Client: The target is PTS system fructose-like EIIB component 1 from Eubacteriales.

Target sequence: MNKNIVAICENEASAKSLQQAALELGFNVKYEVQAKSAIKNELSEKDINEAAIVLFVISYDVEDIEKIERFIDREYYEVEPQYVINDAKAVLKEISSELN

Starting nanobody: DVQLVESGGGLVQPGGSLRLSCAASGFTFSDYDMGWFRQAPGKEREFIGAISGVGGIKYYAISERGRFTISRDNSKNTLYLQMNSLRPEDTAVYYCAAMAVGVSGWDIEENYEYWGQGTLVTVSS

Co-folded model of the target and the binder:
């Protein structure tokens, strides 16, 4: 089972919550943070291609994601940062049902 | 008795917007992932998108990205579909459907246990 997830997060708090939950649950999460105009920790093409799941952790339209063309042919899921900050394990468990 | 009842359909001009509602009763709403489907005249029913019962996770068919927004209000047992920039090819009967949380495959019609009756959306000048 491929347990690789890439996440595009609007803030560091949600990214860190997701990564900690992934560690505890045995998933490999690589993330970048996009605070409007700049990408921190930009995901590589390899990271994206190896991932089973692409997750956008954003409160704004996915069309506003910087360099969205990297994901044009990828299936992806969206979740608002508050859900991840409040209970990242619940979010990961729900998404992981789609890895079967 | 489980019921899903769509409303908000009607006639709208191209470029317009419409918000559909799906009122649910007879089951614990948060125990179900909810989906929207549509069926245009002469076509197979197609998946639009889904939203999880827990965690607020949304998934959209690739063809529908950017124009439609799914949301739910568990305190009102209601699912919503906001449709913007409507086109004549969006003319269809729109259905809401419910699938138990934990079942994989939100875009698989056969996984949905309960279905609404549908509401007609017509996009025409």
């Amino acid at each position: 089972m491929n347990k690789n997830i890439v996440a595009i997060c609007e803030n560091e708090a949600s990214a860190k919550s997701l990564q900690q939950a992934a560690l505890e649950l045995g998933f490999n999460v690589k993330y970048e943070v996009q605070a409007k105009s700049a990408i921190k920790n930009e995901l590589s093409e390899k990271d994206i291609n190896e991932a089973a799941i692409v997750l956008f952790v954003i409160s704004y339209d996915v069309e506003d994601i910087e360099k969205i063309e990297r994901f044009i042919d990828r299936e992806y899921y969206e979740v608002e940062p508050q859900y991840v900050i409040n209970d990242a394990k619940a979010v990961l468990k729900e998404i992981s049902s789609e890895l079967n | 008795d489980v019921q899903l009842v769509e409303s908000g359909g009607g006639l709208v001009q191209p470029g317009g917007s419409l918000r559909l509602s799906c009122a649910a009763s007879g089951f614990t709403f948060s125990d179900y992932d909810m989906g929207w489907f549509r069926q245009a005249p002469g076509k197979e029913r197609e998946f639009i998108g889904a939203i999880s019962g827990v965690g607020g996770i949304k998934y959209y068919a690739i063809s529908e990205r950017g124009r439609f927004t799914i949301s739910r209000d568990n305190s009102k047992n209601t699912l919503y579909l906001q449709m913007n920039s409507l086109r004549p090819e969006d003319t269809a009967v729109y259905y809401c459907a419910a699938m138990a949380v934990g079942v994989s495959g939100w875009d698989i019609e056969e996984n949905y246990e309960y279905w609404g009756q549908g509401t007609l959306v017509t996009v025409s000048s």

Consultant: Every structure and outcome here is a model's prediction, not an experimental measurement.

Client: Numbering sequentially along each chain, take K to Y at binder position 58, in CDR2, whose backbone hydrogen-bonds to that of target E78. Would this variant improve our hit?

Consultant: No, it is a predicted setback, so the starting design remains the current lead. Tyrosine keeps the bond and rests against E78, but binder I57 loses target Y77 and I95. The ring may disturb its neighbour's fit.

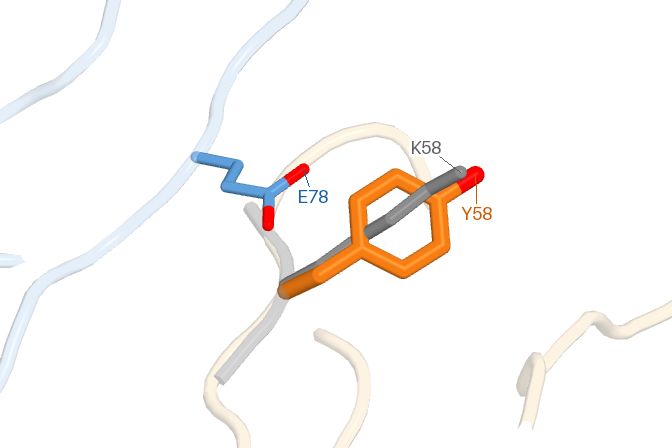
K to Y at position 58 beside target E78, with the old side chain gray, the new one orange and target residues blue. Throughout, dashed lines are the polar contacts of just the one model drawn; only those that persist from model to model count as bonds in the text.

Client: Binder Y59 hydrogen-bonds to target E75 and lies against E75 and Y77, while binder S104 bonds to target S97's backbone. Do Y to R at position 59 and S to L at position 104 together favour complex formation?

Consultant: Formation is predicted to be disfavoured, and both are dropped. R59 forms a salt bridge with E75 and still meets Y77, while L104 trades its hydrogen bond for packing against S97. Either edit could be responsible.

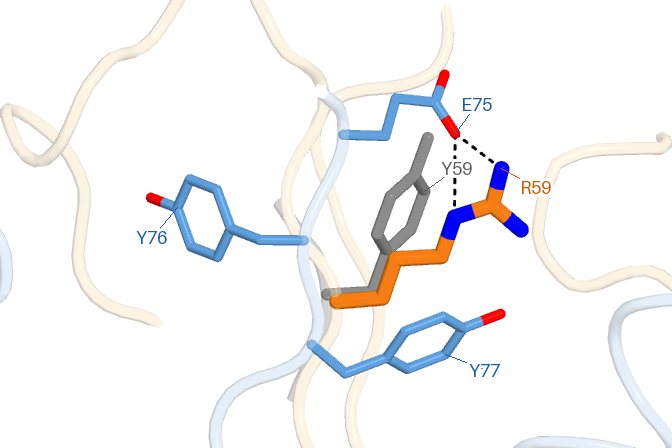
Y to R at position 59, with target E75, Y76 and Y77.

Client: Say whether S to T at position 52, which touches target E94, raises binding.

Consultant: It doesn't; predicted binding is flat, so serine stays. Threonine also touches E94, and its extra methyl apparently adds little.

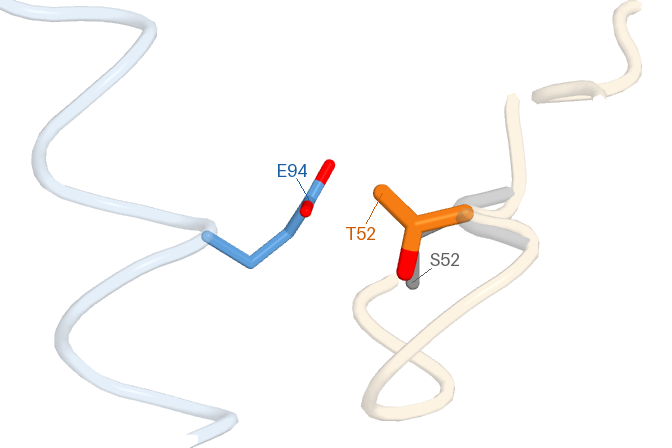
S to T at position 52, with target E94.

Client: Binder G56 only grazes target E78, V79 and Y83. Would G to V at position 56 improve the current lead?

Consultant: Yes, a predicted improvement, and it is carried forward. Valine settles against Y83, and the pose shifts so that binder Y60 pairs backbones with target Y76, which binder R65 releases. A compact nonpolar group probably suits Y83's aromatic ring.

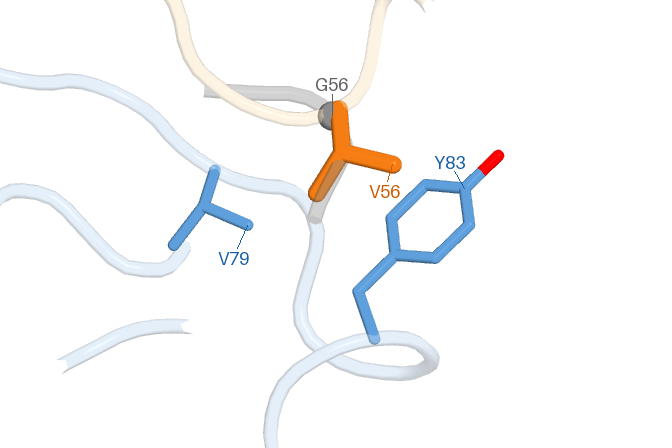
G to V at position 56, with target V79 and Y83.

Client: Binder A100, in CDR3, has no lasting target contact. Is complex formation favoured or disfavoured by A to G at position 100?

Consultant: Neither, by prediction, so alanine stays. Glycine makes no lasting contact either, which may explain the indifference.

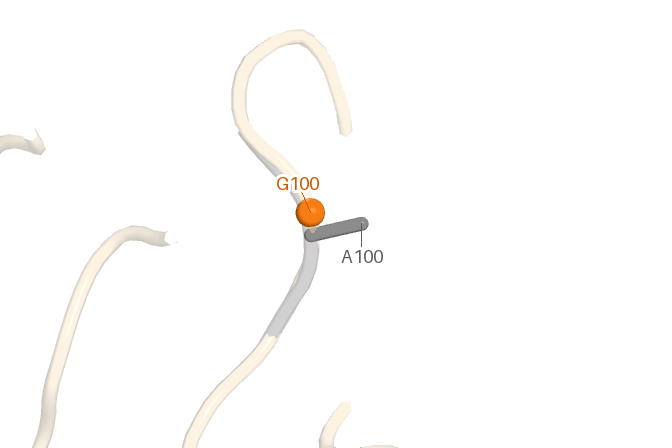
A to G at position 100, with no target residue near enough to draw.

Client: With V56 in place, say whether K to Y at position 58, still backbone-paired with target E78, raises binding.

Consultant: It doesn't; it lowers predicted binding sharply and is rejected. No reliable binding arrangement emerges, so there are no contacts to interpret. Perhaps the shifted pose accommodates the ring even less well.

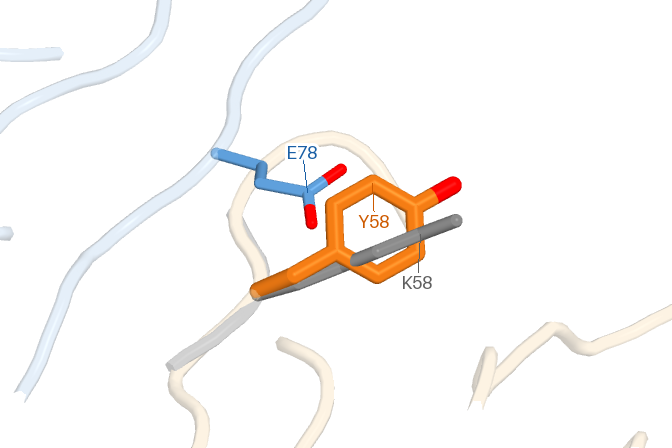
K to Y at position 58, with target E78.

Client: Would Y to S at position 59, removing the ring that meets target E75 and Y77, improve our hit?

Consultant: No, a large predicted setback, and Y59 stays. The binder can no longer be placed with confidence. Serine is probably too short to replace either the ring's packing or its hydroxyl's bond to E75.

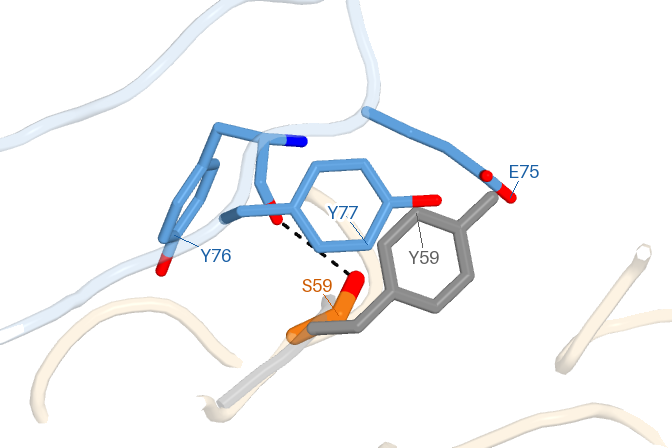
Y to S at position 59, with target E75, Y76 and Y77.

Client: Is complex formation favoured by D to S at position 107, a CDR3 site without a consistent target partner?

Consultant: Favoured, in the prediction, and this becomes the current lead. Serine has no partner either, though binder R65 now reaches target I72. The contacts offer no clear explanation; shedding negative charge may help against this acidic surface.

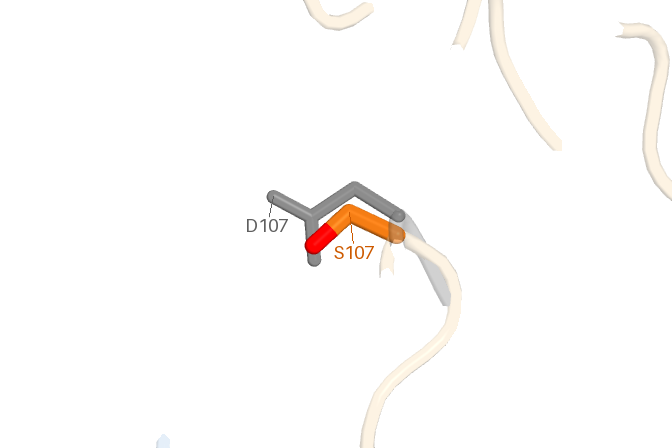
D to S at position 107, with no target residue near enough to draw.

Client: Binder V54 makes no stable contact, and S104 bonds to target S97's backbone. Say whether V to N at position 54 plus S to N at position 104 raises binding.

Consultant: It does, as modelled, and both join the current lead. N104 hydrogen-bonds to S97 and packs against it, while N54 remains unengaged. That closer fit might help, but the pair shares the credit.

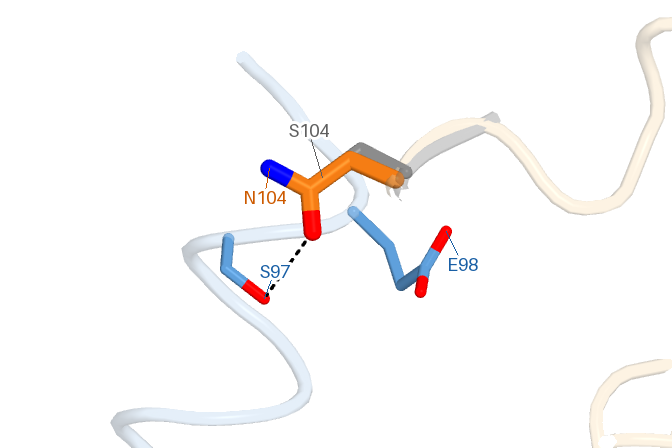
S to N at position 104, with target S97 and E98.

Client: Would V to Y at position 56, where valine rests on target Y83, improve the current lead?

Consultant: No, a large predicted setback, so valine stays. Tyrosine still meets Y83, but binder I57 loses target I95, and binder S63 loses its backbone bond to target R74. The bulk probably pushes the interface out of alignment.

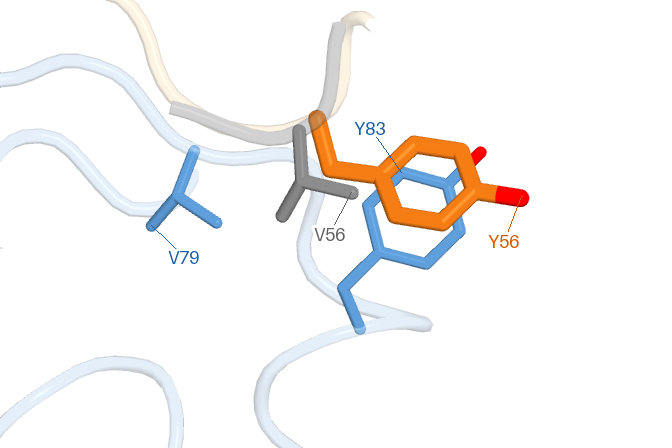
V to Y at position 56, with target V79 and Y83.

Client: Binder N104 both bonds to and leans on target S97. Is complex formation favoured or disfavoured by N to Y at position 104?

Consultant: Neither; computed formation is about the same, and N104 stays. Tyrosine lies against target S97 and E98 without the hydrogen bond, suggesting a tolerant site.

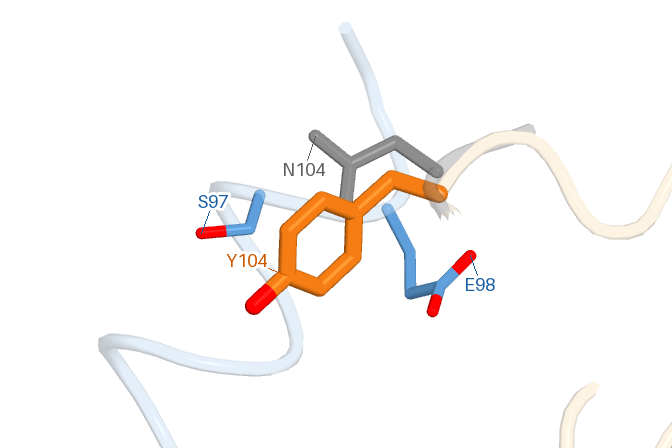
N to Y at position 104, with target S97 and E98.

Client: Binder V56 meets target Y83, and binder Y59 meets target E75 and Y77. Say whether V to I at position 56 with Y to V at position 59 raises binding.

Consultant: It doesn't; predicted binding falls, and neither is kept. Both retain their packing partners, but the hydrogen bond to E75 disappears. Losing tyrosine is a plausible cause, given the serine variant, though this pair doesn't isolate it.

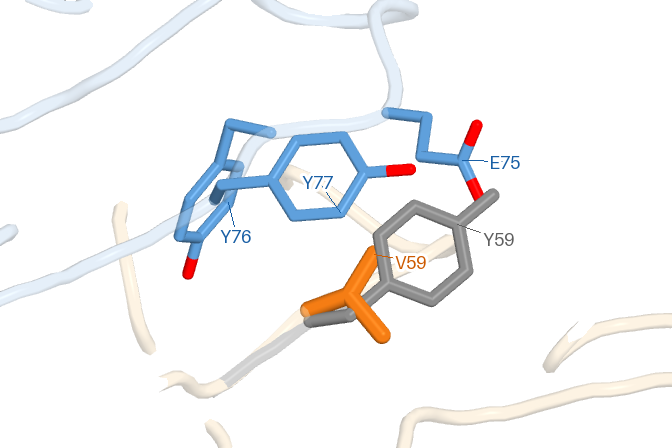
Y to V at position 59, with target E75, Y76 and Y77.

Client: Binder K58 now lies against target E78 as well as pairing backbones with it. Would K to G at position 58 improve our hit?

Consultant: No, it is predicted to be a lateral change, so lysine stays. Glycine loses the packing but keeps the backbone bond, which seems to be the part that matters.

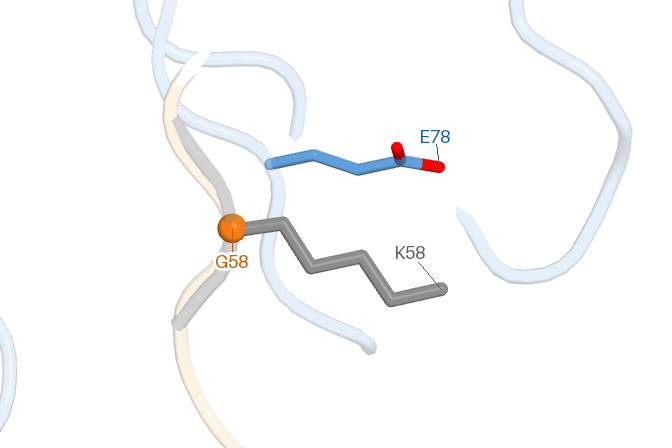
K to G at position 58, with target E78.

Client: Take V to I at position 56, against target Y83, with N to A at position 104, bonded to target S97. Is complex formation favoured or disfavoured?

Consultant: Neither, by prediction, and the current lead stands. Isoleucine holds Y83, while alanine only brushes target S97, E98 and N100. Isoleucine thus seems tolerated, pointing to V59 as the trouble in its earlier pairing.

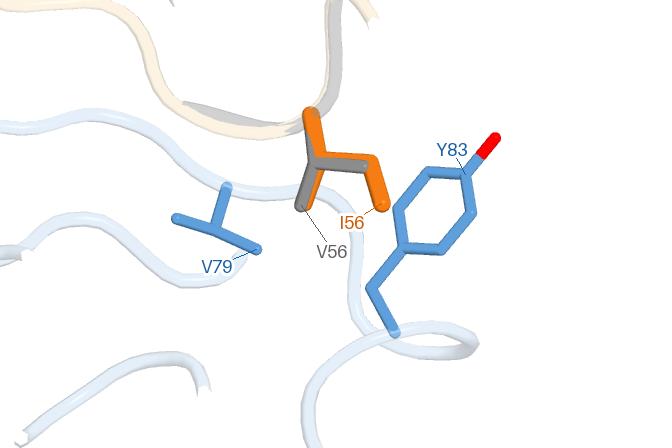
V to I at position 56, with target V79 and Y83.

Client: Binder S52 now just skims target E94. Say whether S to Y at position 52 raises binding.

Consultant: It doesn't; it lowers expected binding and is dropped. Tyrosine presses against E94, but binder N104 loses its packing with target S97. Since threonine is tolerated earlier, the ring is probably too large.

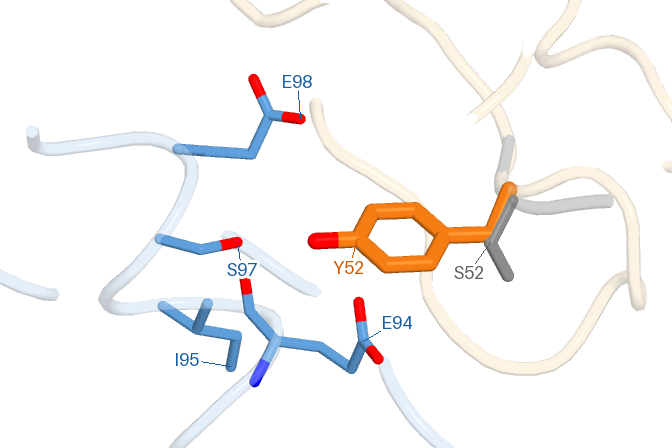
S to Y at position 52, with target E94, I95, S97 and E98.

Client: Would N to A at position 104 alone, replacing the side chain bonded to target S97, improve the current lead?

Consultant: No, the prediction is a lateral change, and N104 stays. Alanine hardly reaches target S97 and E98, so asparagine's hydrogen bond looks dispensable. The earlier paired gain may owe something to N54, though no variant isolates it.

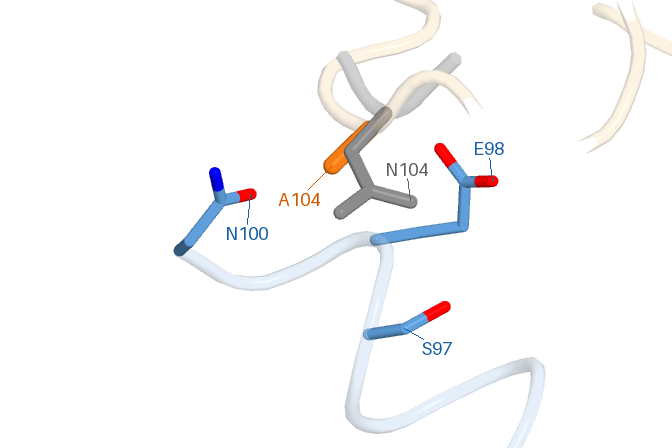
N to A at position 104, with target S97, E98 and N100.

Client: Which design comes out best overall?

Consultant: The one carrying V to N at position 54, G to V at position 56, S to N at position 104 and D to S at position 107. It is predicted to bind far better than the start, with a confidently modelled interface.

Its sequence: DVQLVESGGGLVQPGGSLRLSCAASGFTFSDYDMGWFRQAPGKEREFIGAISGNGVIKYYAISERGRFTISRDNSKNTLYLQMNSLRPEDTAVYYCAAMAVGVNGWSIEENYEYWGQGTLVTVSS

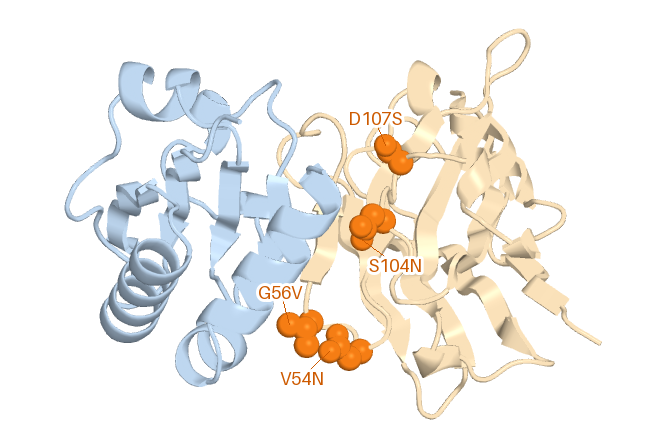
The whole final complex, with the target pale blue, the binder pale orange and side chains that differ from the start as orange spheres.

Client: What does this target want from a binder?

Consultant: The predictions favour CDR2 and the adjoining framework running along the target's strand, with binder K58 and Y60 pairing backbones with target E78 and Y76. Binder I57 supplies nonpolar packing against the target helix at V91, E94 and I95, while binder G105 and W106 hydrogen-bond to target E98, though no variant edits those three binder residues.

Among binder side chains, they favour tyrosine at 59, for target E75 and Y77, and a compact branched residue at 56, valine or probably isoleucine, for target Y83. Serine is preferred to aspartate at 107, while 104 accepts asparagine, alanine or tyrosine. Avoid shrinking Y59, and avoid bulky rings like tyrosine at 52, 56 and 58.